Designing a nanobody against a HicB-like antitoxin

The target is a protein from the Terrabacteria group that contains a HicB-like antitoxin domain, and the sequence used may be just one domain of it. The binder is a 124-residue nanobody. Residues are numbered sequentially along each chain, not by an antibody scheme.

Target sequence: MSEKDIEYYLALPYKVVLHPAQEGGYVAEIPDLPGCLTQGETIEEAINMIQDAKVCWLRSALEDGVEIPEPGQTLDEYSGGSTFVGSQK

Starting nanobody: QVKLEESGGGLVQAGGSLRLSCAASERSVSYYNMAWFRQAPGAEREFVAVISALGSFTYYADSVKGRFTISRDNAKVTVYLQMNNLKREDTAVYFCAVLRDYRIETDPDDVDYWGQGTQVTVSS

Modelled complex:
């Protein structure tokens, strides 16, 4: 594609991180997309809801002309000779 | 640019059922959270139900919980409201709405686009 549209970003391998919440349930977030987070009572629910939030976050960012961070470029930079300090993030 | 066309309204007896449909003119609407609002004569528009873009989350006003079900079919770019066990207080114009924010907000000020509305009248 000559331009990056929402389908381009939806195909990228963004990480999802789950955190148990103190009151029960889970908070899910996508660290590469600032502010993209949600809650669910089960892990399955939180994962489904964060995928939903990702779609809307990306759509909103594209509408506003905000630059969208990509996960694959960061990994390529580390593979290209940089010290890889994080193992799971 | 986005046009929302509601259908399925009408006159129904109390205790009856109706199914509202909202068809969108643009495929991009499938990436938005969608909602139904309603407005009775002399009242402000009030939230009824919301569904997330992929349909993983729904939320309902207390007055309709257990009676109304929101759903969507993104292949048809259409949102539905199944209304069961209708009551006289459900009489209103029902509006389909596209929500701008990626977070699920239920305030009418968060609506990006409104439909023209469809009348639902519940008789005793």

The site is helical. It combines the target's nonpolar Ile6, Leu10, Met49, Val55 and Cys56 with its polar or charged Glu7, Asn48, Gln51, Asp52, Arg59 and Glu63. The nanobody's CDR1 loop meets the region around target Arg59, CDR2 gathers around target Asp52, and CDR3 reaches target Cys56, Trp57 and Arg59.

All structures and outcomes here come from a prediction model, and none is a laboratory measurement. Each design is made from, and compared with, the best one so far, called the parent. Mutations are always in the nanobody.

1. Ser52Lys/Ala53Asn/Leu54Asn is expected to reduce affinity. In the parent, these CDR2 residues all hydrogen bond to target Asp52, the serine through its side chain and the others through the backbone. Leu54 also lies against target Gln51 and Val55. The mutant has no reliable modelled position on the target. Lysine complements aspartate in charge, but may be too long for this close arrangement.

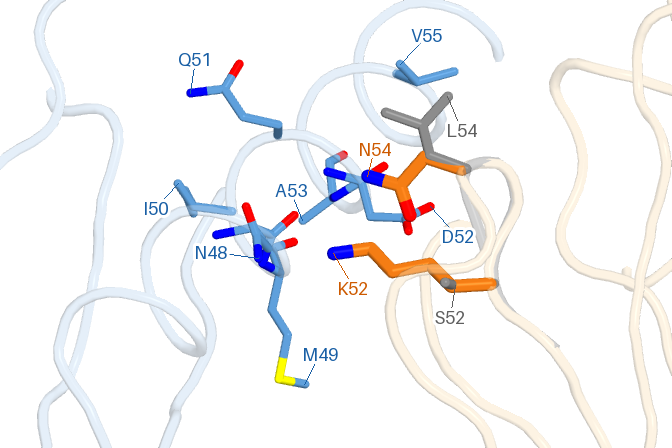
Leu54Asn and Ser52Lys overlaid on the parent's pose near target Gln51, Asp52 and Val55, with old side chains gray, new ones orange and target residues blue. These views use one predicted model apiece and draw its polar contacts as dashes; the text follows the consensus of the predictions, so the two can differ.

2. With Leu99Phe/Tyr102Asn, predicted affinity decreases. The parent's Leu99 only grazes target Arg59, while its Tyr102 rests on target Cys56 and Trp57. No dependable complex emerges for the mutant. Replacing an aromatic ring with a small amide could leave that nonpolar patch uncovered, though the bulkier residue at 99 may also contribute.

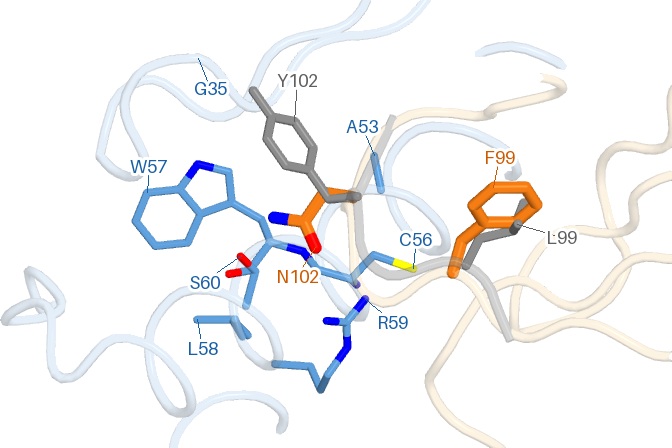
Tyr102Asn and Leu99Phe overlaid on the parent's pose near target Cys56, Trp57 and Arg59.

3. Ser56Leu/Leu99Lys is a poorer predicted binder. The parent's Ser56 touches target Asn48 and hydrogen bonds to target Asp52 through both backbone and side chain. Leucine lacks the hydroxyl, and Lys99 could bring a positive charge close to target Arg59. The mutant's placement is too uncertain to separate these effects.

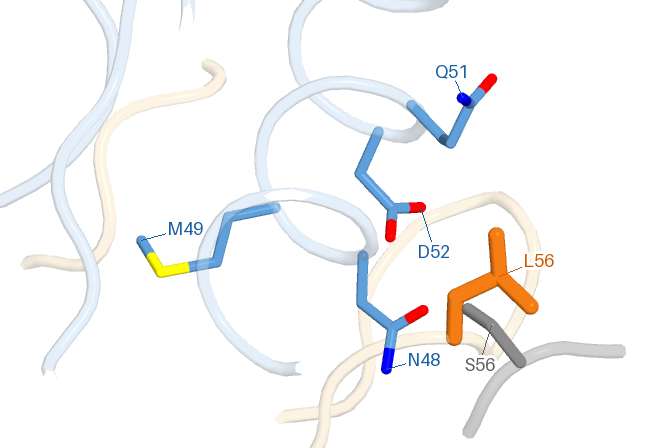
Ser56Leu beside target Asn48, Met49, Gln51 and Asp52.

4. Leu54Tyr/Gly55Tyr scores below the parent in predicted affinity. Both original residues offer backbone hydrogen bonds to target Asp52, and the leucine covers target Val55. The model cannot place the mutant with confidence. Two adjacent rings may crowd the turn, and glycine permits backbone angles that other residues adopt poorly.

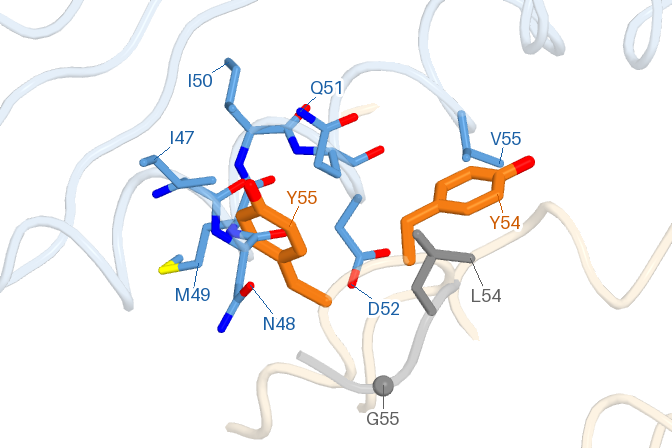
Leu54Tyr and Gly55Tyr overlaid on the parent's pose near target Asn48, Gln51, Asp52 and Val55.

5. Predicted affinity decreases for Tyr31Ile/Leu54Phe/Tyr102Phe. The parent's Tyr31 sits against target Ile6, Val55 and Arg59, with a side-chain hydrogen bond to Glu7 and a backbone one to Arg59. Isoleucine has less reach, Phe54 adds bulk near target Val55, and Phe102 lacks a hydroxyl. All three are hydrophobic, yet the complex becomes uncertain, which suggests that shape matters too.

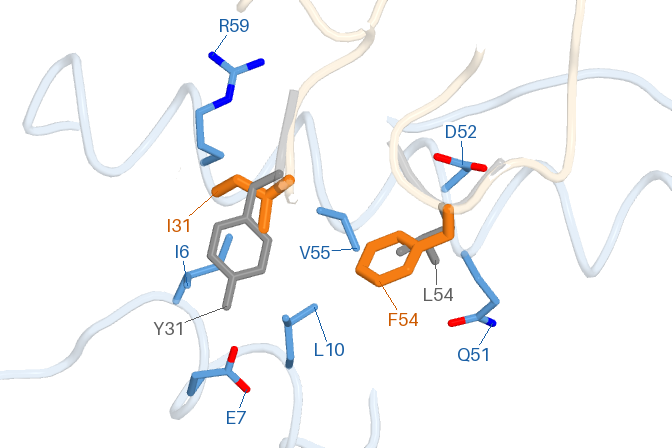
Tyr31Ile and Leu54Phe overlaid on the parent's pose near target Ile6, Glu7, Asp52, Val55 and Arg59.

6. Ser52Asn/Ala53Arg/Phe57Tyr is expected to reduce affinity. Two small residues bonded to target Asp52 grow larger, and the ring that contacts target Met49 gains a hydroxyl. No trustworthy arrangement is found. Crowding around the aspartate is a plausible cause, although no mutation is tested alone.

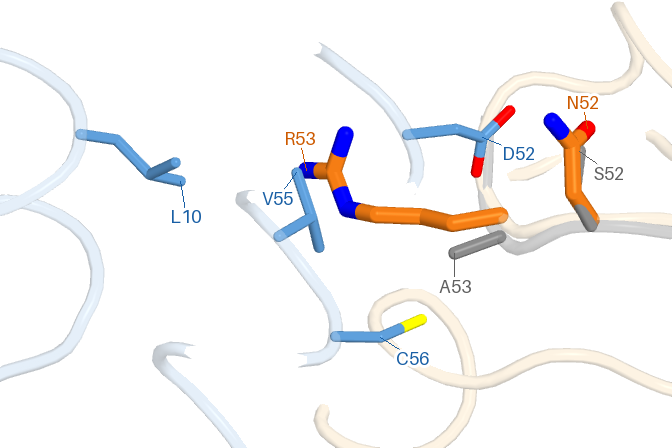
Ala53Arg and Ser52Asn overlaid on the parent's pose near target Asp52, Val55 and Cys56.

7. Arg103Glu is expected to enhance affinity and becomes the parent. Neither residue at this CDR3 position makes a lasting contact with the target, but the neighbouring Tyr102 now touches target Ala53. The charge reversal may act indirectly on the loop's shape, though the contacts do not establish a cause.

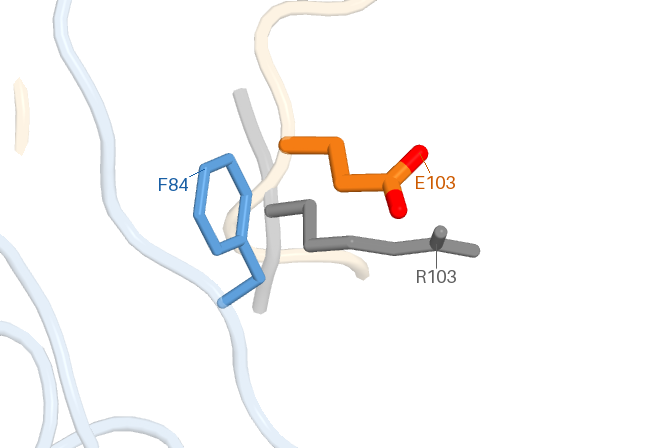
Arg103Glu near target Phe84, with the old binder overlaid on the new pose.

8. Tyr32His/Ala53His/Tyr102Ile is a much poorer predicted binder. The parent's Tyr32 lies along target Arg59 and hydrogen bonds to target Glu63, a distance the shorter histidine may not span. The design also enlarges the nanobody's Ala53 and removes the ring that meets target Asp52, Ala53 and Cys56. Any of these could explain why no convincing complex is modelled.

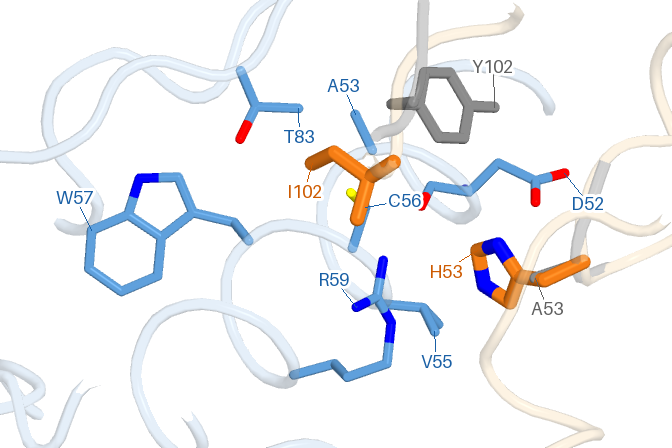
Tyr102Ile and Ala53His overlaid on the parent's pose near target Asp52, Ala53, Cys56 and Trp57.

9. Predicted affinity decreases sharply with Tyr31Ser/Tyr32Arg/Glu103Ala, and the binder's position becomes uncertain. The parent's Glu103 has no persistent target contact, so the two CDR1 rings are the likelier loss. Serine can cover little of target Ile6 and Val55. Arginine might pair with target Glu63, but would also sit beside the like-charged target Arg59.

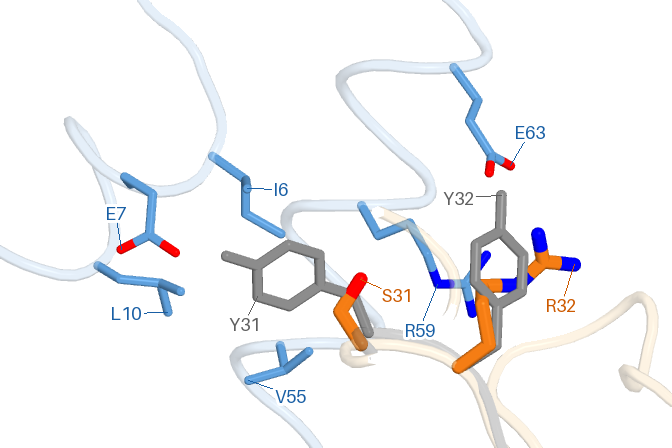
Tyr31Ser and Tyr32Arg overlaid on the parent's pose near target Ile6, Glu7, Arg59 and Glu63.

10. Tyr31Ser/Tyr32Arg/Ser56Arg scores far below the parent in predicted affinity. Again the model finds no secure placement, this time with Glu103 intact, which strengthens the case against the shared CDR1 pair. Arg56 also displaces a serine that touches target Asn48 and Met49 and bonds to Asp52, but its own effect is unresolved.

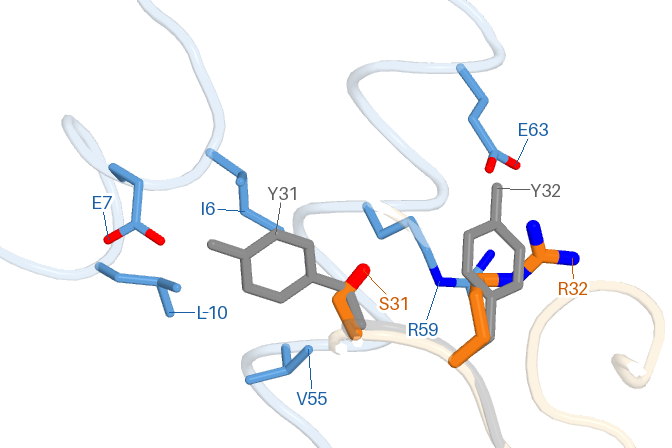
Tyr31Ser and Tyr32Arg overlaid on the parent's pose near target Ile6, Val55, Arg59 and Glu63.

11. Leu54Val/Glu103Gln/Ile104Leu is expected to reduce affinity. Val54 keeps leucine's contacts with target Gln51, Asp52 and Val55, including the backbone hydrogen bond. Positions 103 and 104 still make no regular contact, but Tyr102 loses touch with target Ala53. Either the shorter valine or a shift in CDR3 could be responsible.

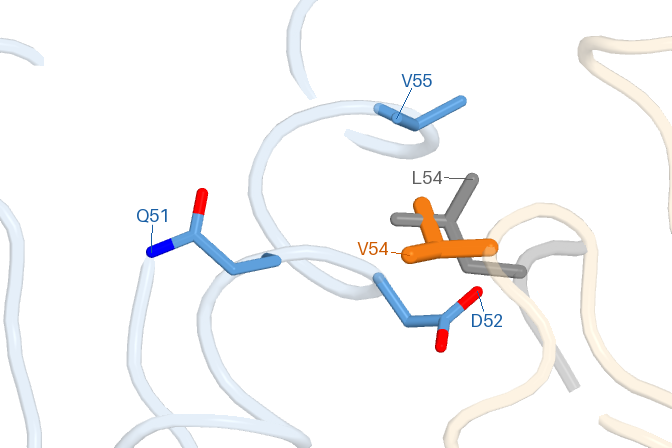
Leu54Val beside target Gln51, Asp52 and Val55.

12. Phe57His is a poorer predicted binder. The parent's phenylalanine only brushes target Met49, whereas histidine contacts both Met49 and Asp52, so the contacts alone do not explain the result. A smaller, more polar ring may be a less suitable partner for methionine's nonpolar side chain.

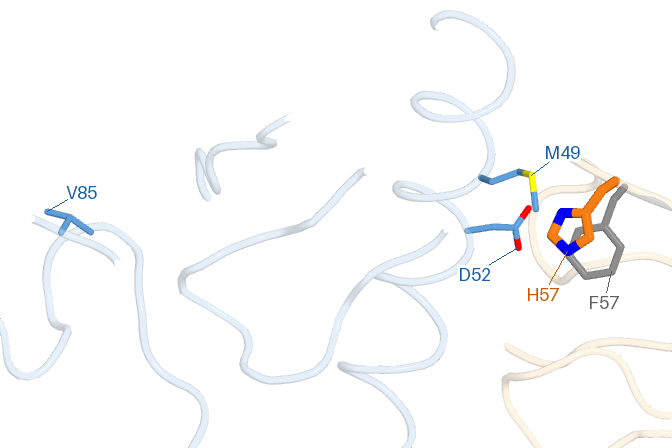
Phe57His beside target Met49, Asp52 and Val85.

13. Ala53Tyr is expected to reduce affinity greatly. This single mutation is enough to leave the complex without a dependable model. The nanobody's alanine bonds to target Asp52 through its backbone, and a large side chain probably prevents that close approach. The earlier designs carrying asparagine, arginine or histidine here are consistent with a size limit.

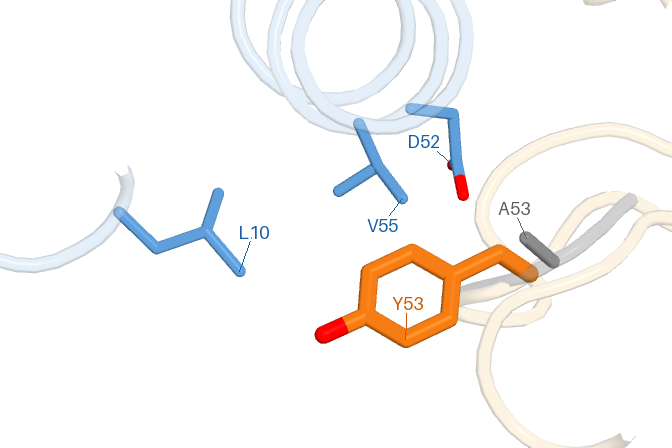
Ala53Tyr beside target Leu10, Asp52 and Val55.

14. With Asn33Tyr/Ser56Tyr, predicted affinity increases, and both mutations are carried forward. Asn33 had no stable target contact, but Tyr33 reaches target Cys56. Tyr56 lies against target Asn48 and Asp52 and keeps the backbone hydrogen bond, while giving up serine's side-chain bond and its contact with target Met49. Tyr102 also loses target Ala53. Added aromatic surface may outweigh these losses, though neither tyrosine can be credited alone.

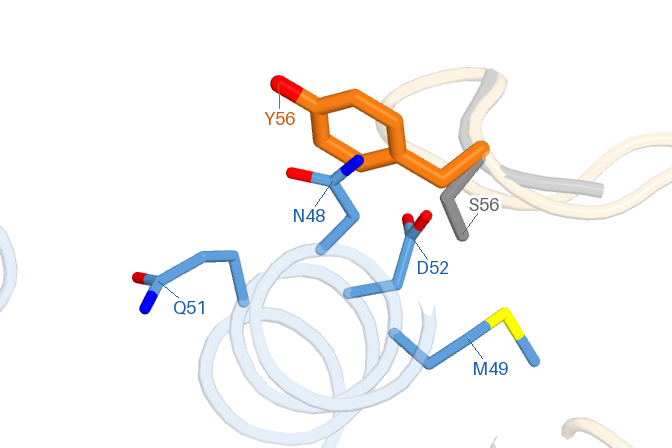
Ser56Tyr beside target Asn48, Met49, Gln51 and Asp52.

15. Leu54Ile/Tyr56Arg is a far poorer predicted binder. Both parent residues contact target Asp52 and bond to it through the backbone, and the mutant cannot be positioned reliably. Isoleucine branches closer to the backbone than leucine and may strain the turn, while flexible arginine replaces a flat ring beside target Asn48. Once more, a positive charge near the aspartate is not enough.

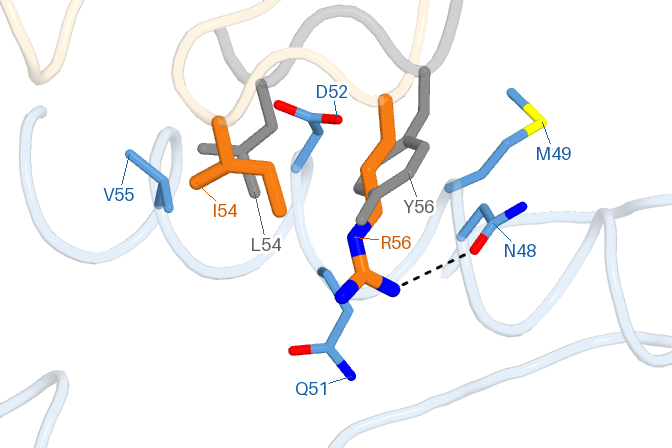
Leu54Ile and Tyr56Arg beside target Asn48, Gln51, Asp52 and Val55.

16. Ser30Ile/Tyr31Trp/Phe57Tyr scores above the parent in predicted affinity and replaces it. Trp31 retains contact with target Ile6 and Val55 and the backbone bond to Arg59. It extends to target Leu10 and rests against Glu7 instead of hydrogen bonding to it. Tyr57 still meets target Met49, position 30 remains without a firm contact, and Tyr102 loses target Cys56. Broader coverage of the nonpolar patch by tryptophan is a plausible, but not isolated, source of the gain.

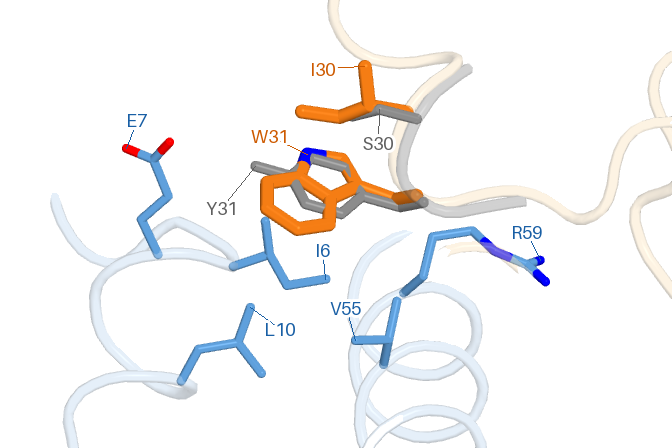
Tyr31Trp and Ser30Ile beside target Ile6, Glu7, Leu10, Val55 and Arg59.

17. Predicted affinity decreases markedly for Ser52Lys/Leu54Met/Arg100Glu. The parent's Ser52 and Leu54 hold target Asp52, and its Arg100 forms a backbone hydrogen bond to target Arg59. That bond does not in itself require arginine, but the mutant yields no credible complex in which to check it. As in design 1, lysine may not fit where serine sits.

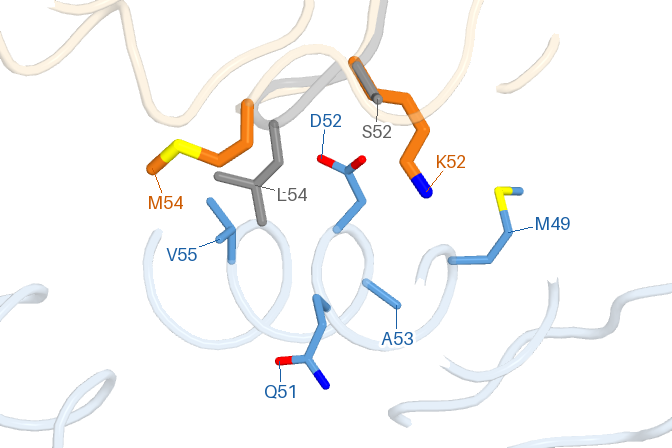
Leu54Met and Ser52Lys overlaid on the parent's pose near target Gln51, Asp52 and Val55.

The best overall is design 16, which carries Ser30Ile/Tyr31Trp/Asn33Tyr/Ser56Tyr/Phe57Tyr/Arg103Glu. It is a far better predicted binder than the starting nanobody, and its interface is modelled with confidence.

Final nanobody: QVKLEESGGGLVQAGGSLRLSCAASERSVIWYYMAWFRQAPGAEREFVAVISALGYYTYYADSVKGRFTISRDNAKVTVYLQMNNLKREDTAVYFCAVLRDYEIETDPDDVDYWGQGTQVTVSS

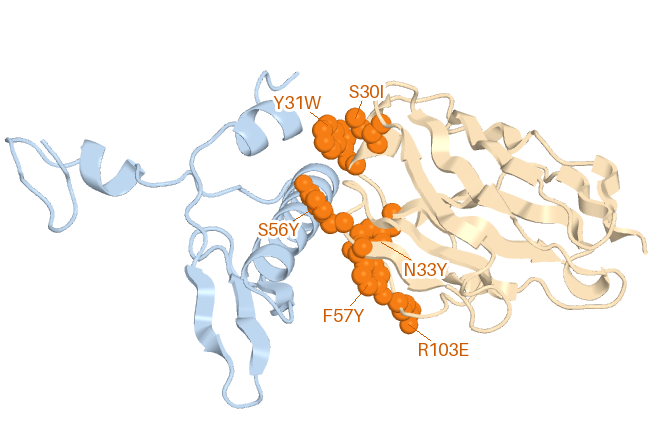
The whole final complex, with the target pale blue, the nanobody pale orange and side chains that differ from the start as orange spheres.

The predictions favor a compact CDR2 turn around target Asp52, held by the nanobody's Ser52 side chain and the backbones of positions 53, 54 and 56. Position 53 appears to need a small residue such as alanine, and leucine at 54 is unsurpassed against target Gln51 and Val55.

Around this turn, they favor aromatic side chains. The nanobody's Trp31 covers target Ile6, Glu7, Leu10 and Val55, its Tyr32 meets target Arg59 and bonds to Glu63, and its Tyr33 reaches target Cys56. Its Tyr56 and Tyr57 lie over target Met49, with Tyr56 also touching Asn48 and Asp52. CDR3 contributes little directly beyond Arg100's backbone bond to target Arg59, although glutamate is preferred to arginine at 103.

The predictions argue most directly against a bulky residue at nanobody position 53 and histidine at 57. Evidence from combined mutations also discourages enlarging Ser52 or Gly55, giving up the rings at 31 and 32, and adding lysine or arginine to CDR2 simply to match the charge of target Asp52.